# A nanobody against Striga phosphopantothenoylcysteine decarboxylase

The target, phosphopantothenoylcysteine decarboxylase from Striga (possibly a single domain of it): MDDVAIQEGERWIVVAACGSDSVRHLRELCEHLRGLGRLGHRPVNVAVVCTKSALQSLNWPPVSARGFKFYTDDELLKSMGPDKLNFPPFFGTLWNQAACLVVAPLSANTMAKVSNGMCDNLLTSFVKSWPCEGELRRPIIFCPDVGEGMWAHPVTQQQVDTLQEWGFVVKPQGSGLMADVEIIARLVGQVMGWND

The starting nanobody: QVQLVESGGGLVQAGGSLRLSCAASGSLSNVILMGWYRQAPGKQRELVATIYSRRYKNYADSVKGRFTISRDNAKNTVYLQMNSLKPEDTAVYYCRHLLDEDENLYTYWGQGTQVTVSS

The predicted pose of the binder on its target:
């Protein structure tokens, strides 16, 4: 019953999903990410945050008993207070102690918002609040799913450059579609130094 | 044919300092991160430090506060400043670059440089 602490040796990843067709691959991504825990005998667990738009496309019911914890945008926004983030107890621990944030898929609209510093929903507020300076900050890995036409637009490249200049990882596929979920998980493992 | 070449290793007394360098020969594009790993005799290779962009750095707990990673993008070079060295830091230190070539992630490793810290 006590969900307020991460056990010693556990590693957690927060996955935030925006609405796009690639949301159908979210379960597989989370399973690959959890699979990183087989290396080095340290478990990796995944907490999922879905935007309202991602929920409309999601075919996957929440299953916390499988090492995934599932949160909705609405749940977490109701927990935020005017003075500071006031998350549910375990999510507050995740916010402070998770190893990284993975945004997959990242929609074109959300990319524009985060690259311009908007704070109009949970995900955009997370990105703006996430430490982007200092010696021991935790990475954000953005996985765009915007399609070939939007990928080619000059403003998209400006937005990607902005995120990279701020020190975030952007992992596109050459077409602008979301990269293979196995490749995303391997990238996360490599960025974190969790032996592949 | 990209080669990573480490330099700056050697023998040092406990409490001393060393600065490792790693330069890539040839042209590299789409380098996601650069890093340092080490392997002591009889042990598995372990992460020491990584850097992506000039701002995000990640360190093993055992070296935090003593080691500093940095990079020079113009020279395509990564550095590791090692201070307050301890005998347990003795290892071969390997440089690493991780490249994103679309559907493939490639890792290049250096040949390694020996660091020996005498007690």
């Amino acid at each position: 019953m006590d969900d307020v602490a991460i056990q010693e040796g556990e590693r957690w990843i927060v996955v935030a999903a925006c609405g796009s067709d690639s949301v159908r691959h979210l379960r597989e991504l989370c399973e690959h990410l959890r699979g990183l825990g087989r290396l080095g005998h340290r478990p990796v667990n995944v907490a999922v945050v879905c935007t309202k738009s991602a929920l409309q496309s999601l075919n996957w019911p929440p299953v916390s008993a499988r090492g995934f914890k599932f949160y909705t945008d609405d749940e977490l926004l109701k927990s935020m207070g005017p003075d500071k983030l006031n998350f549910p107890p375990f999510f507050g621990t995740l916010w402070n102690q998770a190893a990284c944030l993975v945004v997959a898929p990242l929609s074109a609209n959300t990319m524009a918002k985060v690259s311009n510093g908007m704070c109009d929903n949970l995900l955009t507020s997370f990105v703006k609040s996430w430490p982007c300076e200092g010696e021991l900050r935790r990475p954000i890995i953005f996985c765009p799913d915007v399609g070939e036409g939007m990928w080619a637009h000059p403003v998209t490249q400006q937005q990607v450059d902005t995120l990279q200049e701020w020190g975030f990882v952007v992992k596109p596929q050459g077409s602008g579609l979301m990269a293979d979920v196995e490749i995303i998980a391997r990238l996360v493992g490599q960025v974190m130094g969790w032996n592949d | 044919q990209v080669q990573l070449v480490e330099s700056g290793g050697g023998l040092v007394q406990a409490g001393g300092s060393l600065r490792l360098s790693c330069a890539a020969s040839g042209s590299l594009s789409n380098v996601i991160l650069m890093g340092w790993y080490r392997q002591a005799p009889g042990k598995q290779r372990e992460l020491v430090a990584t850097i992506y962009s000039r701002r995000y750095k990640n360190y093993a707990d055992s070296v935090k506060g003593r080691f500093t990673i940095s990079r020079d993008n113009a020279k395509n070079t990564v550095y590791l400043q090692m201070n307050s060295l301890k005998p347990e830091d003795t290892a071969v230190y390997y440089c690493r670059h991780l490249l994103d070539e679309d559907e493939n992630l490639y890792t290049y490793w250096g040949q390694g440089t020996q660091v020996t810290v005498s007690s």

The site includes a target helix bearing I183, R186, L187, Q190 and V191, a strand bearing V169 and K171, and loops around P139 and Q173. The binder's CDR3 lies along the helix and reaches K171, Q173 and G174. CDR1 touches V191, while CDR2 covers L136 to P139, F168 and V169.

Numbering runs sequentially along each chain, without an antibody scheme, and every residue mentioned with a number above 130 belongs to the target. All structures and effects on binding are computed predictions, not measurements. Each variant is built on and compared with the working design, the best one so far.

## CDR3 and the edge of CDR2

What is the verdict on L98S: a help, a hindrance, or neither?

Result: A predicted hindrance. In CDR3, L98 rests against the target's Q190. With serine there, the binder has no reliable modelled pose, which suggests that a small polar group cannot replace leucine's nonpolar bulk.

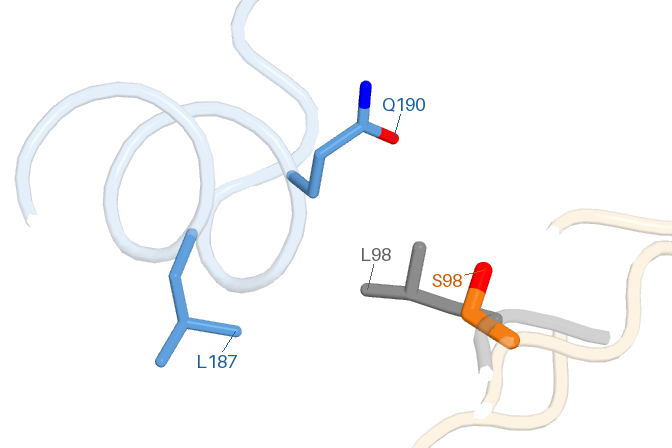
L98S laid onto the earlier design's pose near L187 and Q190, with the old side chain gray, the new one orange and target residues blue. In every panel, a dashed line is a polar contact in that particular model; the text goes by what most predictions agree on, which may be fewer bonds.

How would you characterise the effect of Y59K?

Result: Favourable, as predicted binding improves. The CDR2 tyrosine lies against the target's L136, whereas lysine makes no lasting contact. That packing seems dispensable, though its loss does not explain the gain. Y59K joins the working design.

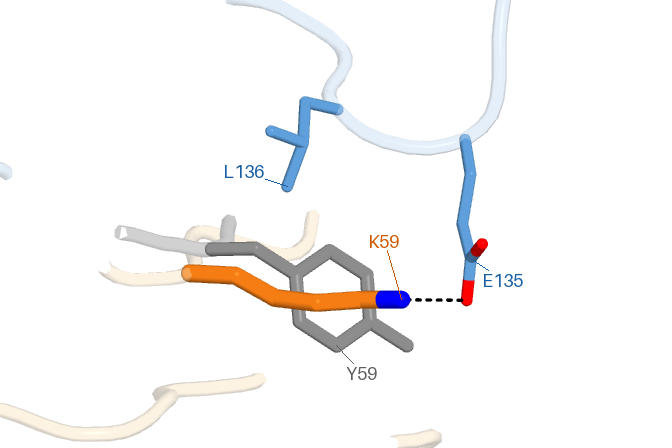
Y59K beside the target's E135 and L136.

Would R96L+E103D disrupt binding?

Result: No, it greatly enhances predicted binding. In CDR3, leucine gives up R96's hydrogen bond to the target's Q190 and only grazes it. The shorter acid at 103 stays against Q173 but trades a hydrogen bond to that residue for one to the G174 backbone.

Elsewhere, the binder's I32 gains contact with L187, and Y52 meets G167 and hydrogen-bonds to the F168 backbone. This variant cannot divide the credit between its swaps, and both are carried forward.

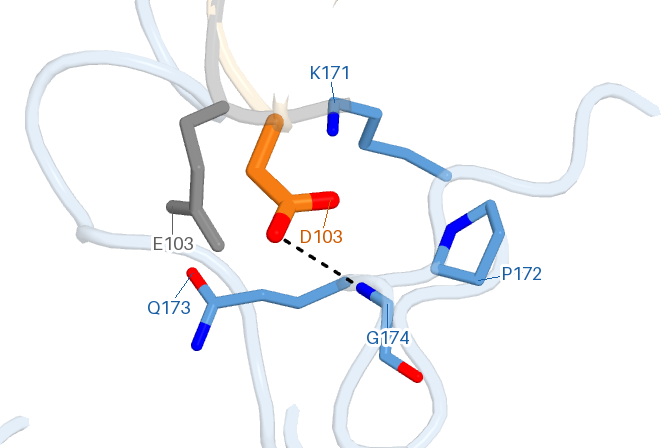
E103D beside the target's K171, P172, Q173 and G174.

## Around the target's Q190 and G167

Does L33M+S53A enhance binding?

Result: No, it reduces predicted binding. Methionine in CDR1 sits more firmly on the target's V191, and alanine in CDR2 moves closer to G167. The neighbouring Y52, however, loses G167 and F168, including its backbone hydrogen bond. Tighter local packing may come at a neighbour's expense.

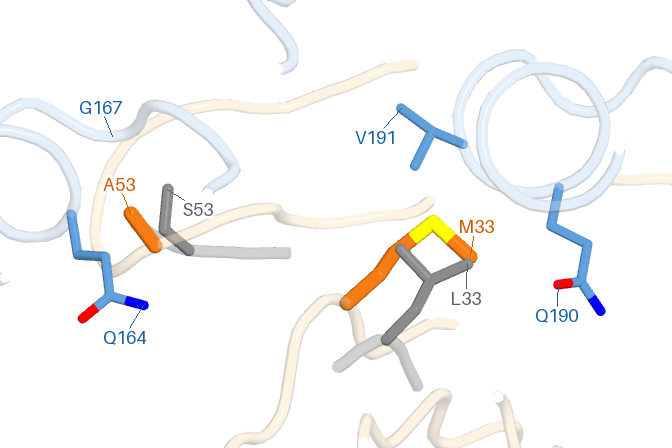
L33M+S53A with the target's Q164, G167, Q190 and V191.

Is L98E a help, a hindrance, or neither?

Result: A major hindrance in the prediction. Leucine's packing on the target's Q190 again gives way to an uncertain pose. Glutamate is much larger than serine, so size alone seems insufficient: this spot probably needs a nonpolar side chain.

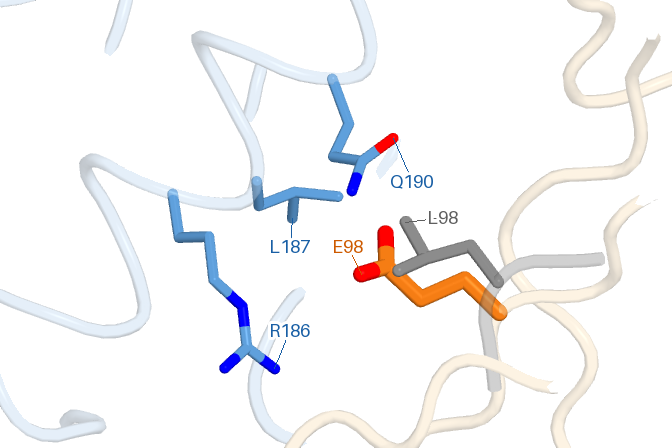
L98E near the target's R186, L187 and Q190.

What effect does S53A have alone?

Result: A strongly unfavourable one, with predicted binding suffering badly. Serine only brushes the target's G167, while alanine presses on G167 and F168. The binder's Y52 loses both and shifts toward P139 and V191. The serine hydroxyl may help hold this arrangement of CDR2, though the contacts do not explain why the swap costs less alongside L33M.

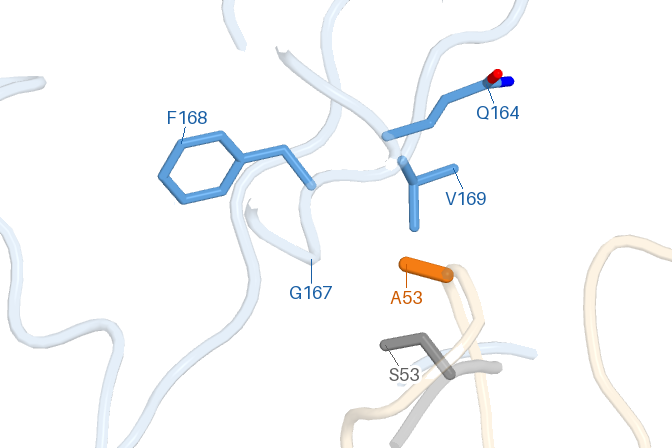
S53A beside the target's Q164, G167, F168 and V169.

Would the reversal L96R disrupt binding?

Result: Yes, predicted binding is disrupted. Arginine restores the hydrogen bond to the target's Q190, which leucine hardly reaches, and the binder's N58 gains one to the V191 backbone. Extra hydrogen bonds are therefore no guarantee. Leucine contributes in its own right, perhaps by avoiding a bulky charge at the interface.

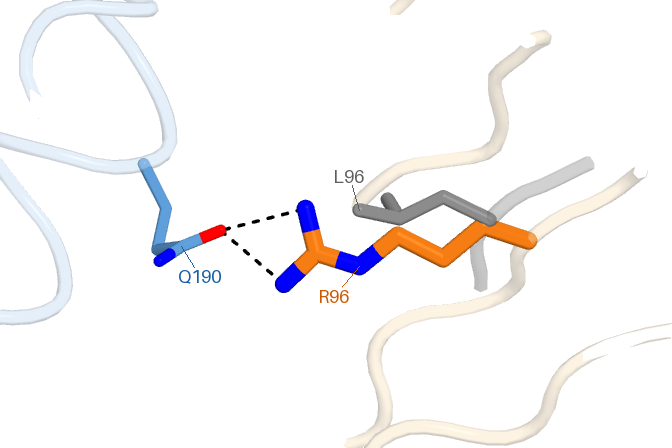
L96R beside the target's Q190.

Does I32L enhance binding?

Result: No, it lowers predicted binding. In CDR1, isoleucine nestles against the target's L187, which leucine scarcely touches. The binder's R55 also loses L136 and comes near the like-charged R137. Since these side chains are isomers, the position of the branch probably matters.

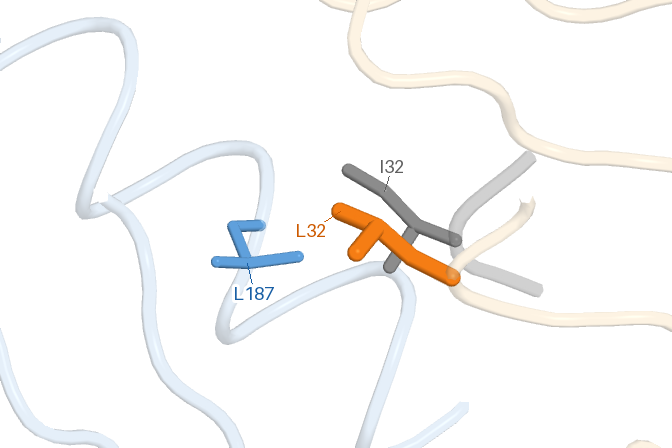
I32L beside the target's L187.

## CDR2, CDR3 and the target's loops

What is your verdict on R55D+N104F?

Result: A large predicted hindrance. In CDR2, R55 hydrogen-bonds to the backbone of the target's C132 and G134, packs against C132 and L136, and forms a main-chain hydrogen bond with L136. Aspartate keeps none of this, and the pose shifts. In CDR3, phenylalanine loses N104's faint contact with I183. An acid may be unwelcome near the target's E133 and E135, but neither swap is isolated.

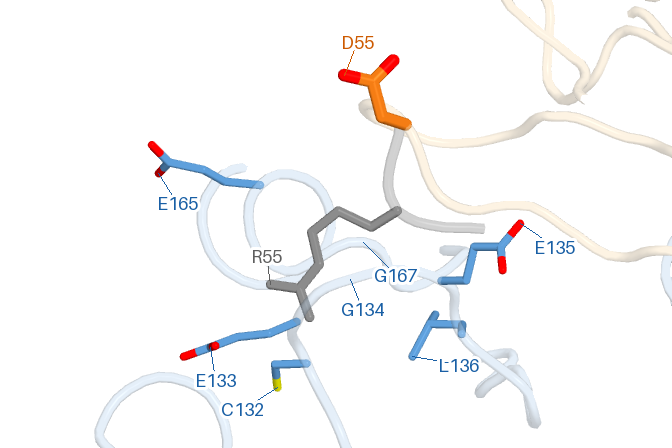
R55D near the target's C132 to L136, E165 and G167.

How would you describe the effect of R54N+N104E?

Result: Neutral, with predicted binding about the same. Binder position 54 skims the target's E135 before and after, as 104 does I183. Such marginal positions appear to tolerate these polar swaps, even with changes in charge. The working design stays as it is.

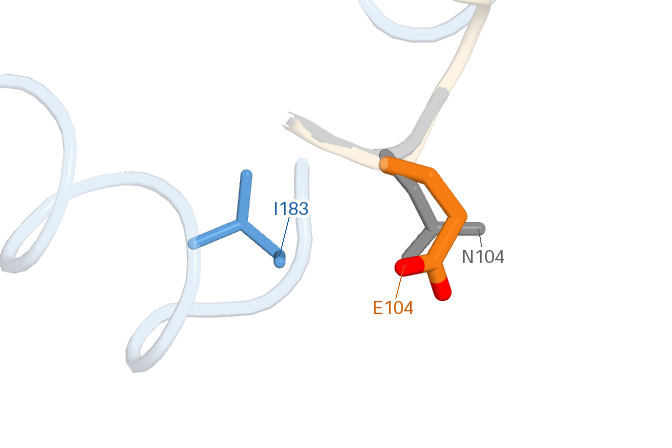
N104E beside the target's I183.

Would L98P+N104S disrupt binding?

Result: Yes, severely, according to the prediction. No dependable pose remains to replace L98's packing on the target's Q190 or N104's light touch on I183. Proline lacks leucine's reach and constrains the backbone. Given the other swaps at 98, it is the likelier cause, although N104S may contribute.

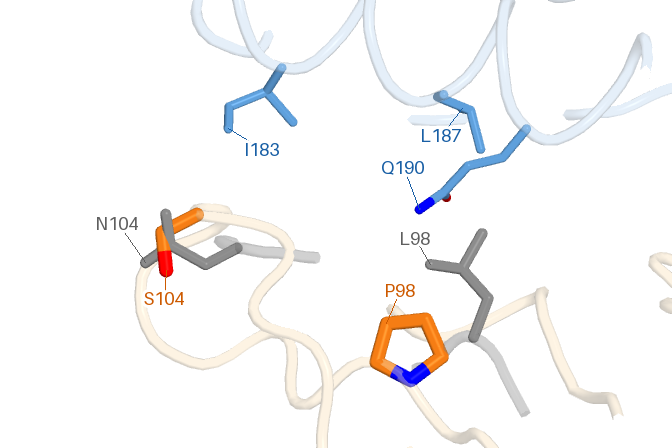
L98P+N104S near the target's I183, L187 and Q190.

Does L33F+R55S enhance binding?

Result: No, predicted binding falls. Phenylalanine fills more space against the target's Q190 and V191, but serine gives up arginine's hold on the C132 to L136 stretch and just reaches E165. The pose shifts, and the binder's Y52 leaves G167 and F168. The added aromatic packing does not appear to make up for these losses.

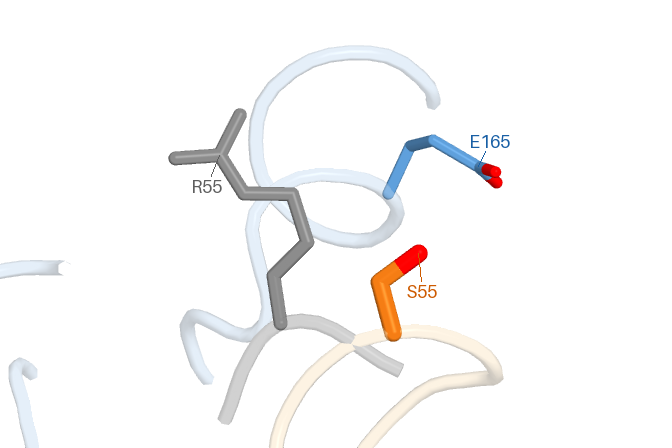
R55S near the target's E165, with the old binder laid onto the new pose.

## The helix face and its neighbouring loops

Is L33M alone a help, a hindrance, or neither?

Result: A predicted hindrance. Leucine lightly touches the target's Q190 and V191, while methionine leans on Q190. The binder's Y52 loses G167 and its hydrogen bond to F168, and R55 loses its main-chain bond to L136. As with phenylalanine, a longer side chain at 33 may unsettle CDR2.

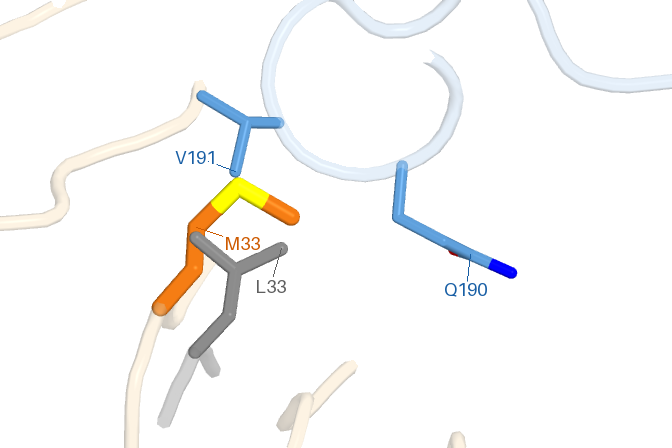
L33M beside the target's Q190 and V191.

How would you characterise D103A+T107H?

Result: Strongly unfavourable for predicted binding. Alanine still contacts the target's Q173 but cannot make aspartate's hydrogen bond to the G174 backbone. Histidine packs against and hydrogen-bonds to Q190, which T107 only grazes, while the binder's R55 loses part of its hold on C132 and L136. Losing the aspartate is a plausible cause, but so is crowding by histidine.

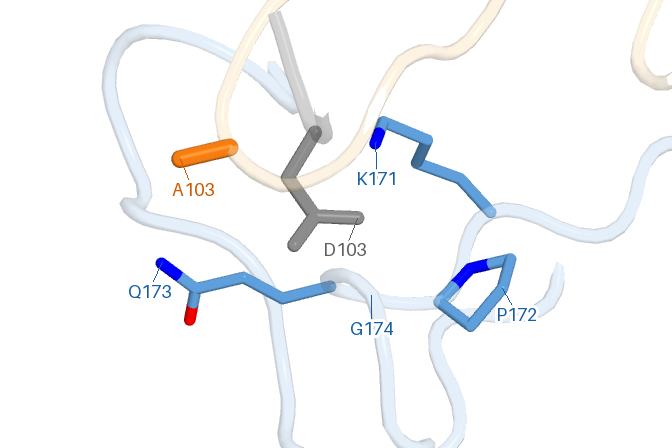
D103A beside the target's K171, P172, Q173 and G174.

Would R55S alone disrupt binding?

Result: Yes, predicted binding is disrupted. Arginine's hydrogen bonds to the target's C132, G134 and L136 disappear, leaving serine in faint contact with C132 and R137. The binder's Y52 again moves from G167 and F168 toward P139 and V191. With the rest of CDR2 unchanged, arginine seems to anchor the loop.

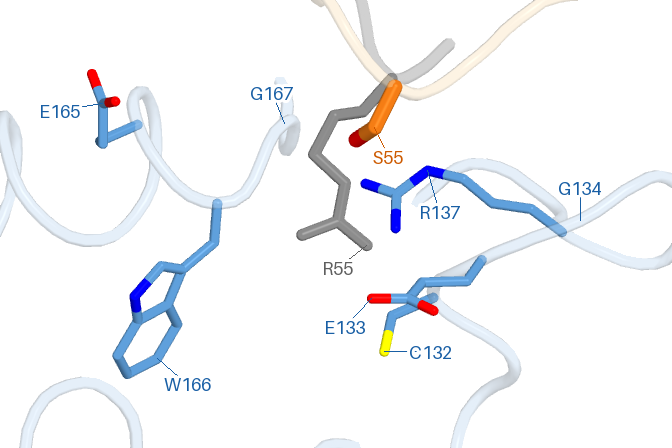
R55S near the target's C132 to G134, R137 and E165 to G167.

Does R55S+Y56L enhance binding?

Result: Yes, it enhances predicted binding. Y56 packs against the target's L136, P139 and V191 and hydrogen-bonds to the V191 backbone. Leucine instead lies against E165 and forms a main-chain hydrogen bond with it. Serine trades arginine's anchor for light contact with Q164, E165 and G167.

The pose shifts: the binder's R54 meets Q164 and framework L47 meets G193, while I32 leaves L187 and Y52 loses G167 and its F168 hydrogen bond. Because R55S alone is unfavourable, Y56L makes the difference here, probably by letting CDR2 settle in a new place. Whether it would help without R55S is untested. Both swaps are kept.

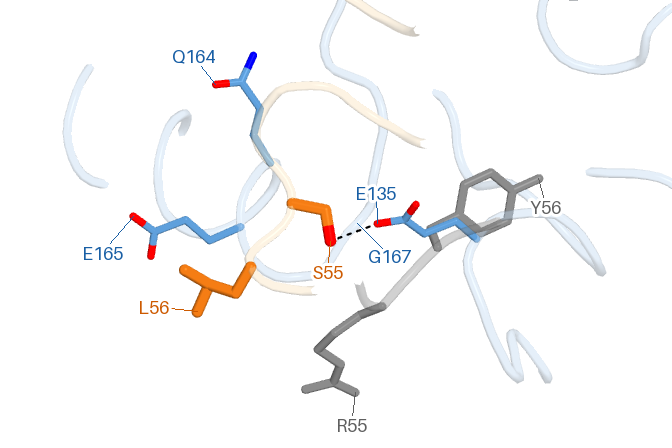
R55S+Y56L near the target's E135, Q164, E165 and G167, with the old binder laid onto the new pose.

## The whole interface

The best design carries R55S+Y56L+Y59K+R96L+E103D. Its modelled interface is confident, and its predicted binding is far better than that of the starting nanobody.

Its sequence: QVQLVESGGGLVQAGGSLRLSCAASGSLSNVILMGWYRQAPGKQRELVATIYSRSLKNKADSVKGRFTISRDNAKNTVYLQMNSLKPEDTAVYYCLHLLDEDDNLYTYWGQGTQVTVSS

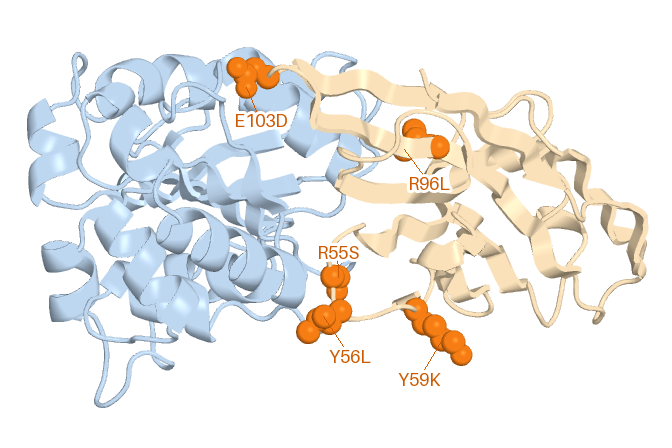
The final complex, with the target pale blue, the binder pale orange and side chains that differ from the start shown as orange spheres.

Along the target's helix, the predictions favour nonpolar side chains of moderate size: L98 on Q190, L33 on V191, L105 across I183, R186 and L187, and leucine over arginine at 96. Beside them, N104 hydrogen-bonds to R186. They also favour acids at the neighbouring strand and loop, where D100 forms a salt bridge with K171 and D103 hydrogen-bonds to the G174 backbone. D100 and L105 are never swapped, so their roles rest on contacts alone.

In CDR2, the predictions favour S55 together with L56 against the target's E165, with R54 on Q164, Y52 on V169 and lysine over tyrosine at 59. While 56 is tyrosine, they prefer arginine at 55.

The swaps to avoid, on these predictions, are serine, glutamate or proline at 98, methionine or phenylalanine at 33, alanine at 53 and leucine at 32, all tested before the last shift in pose. Closer packing or an extra hydrogen bond is not enough by itself, so check what each swap does to its neighbours.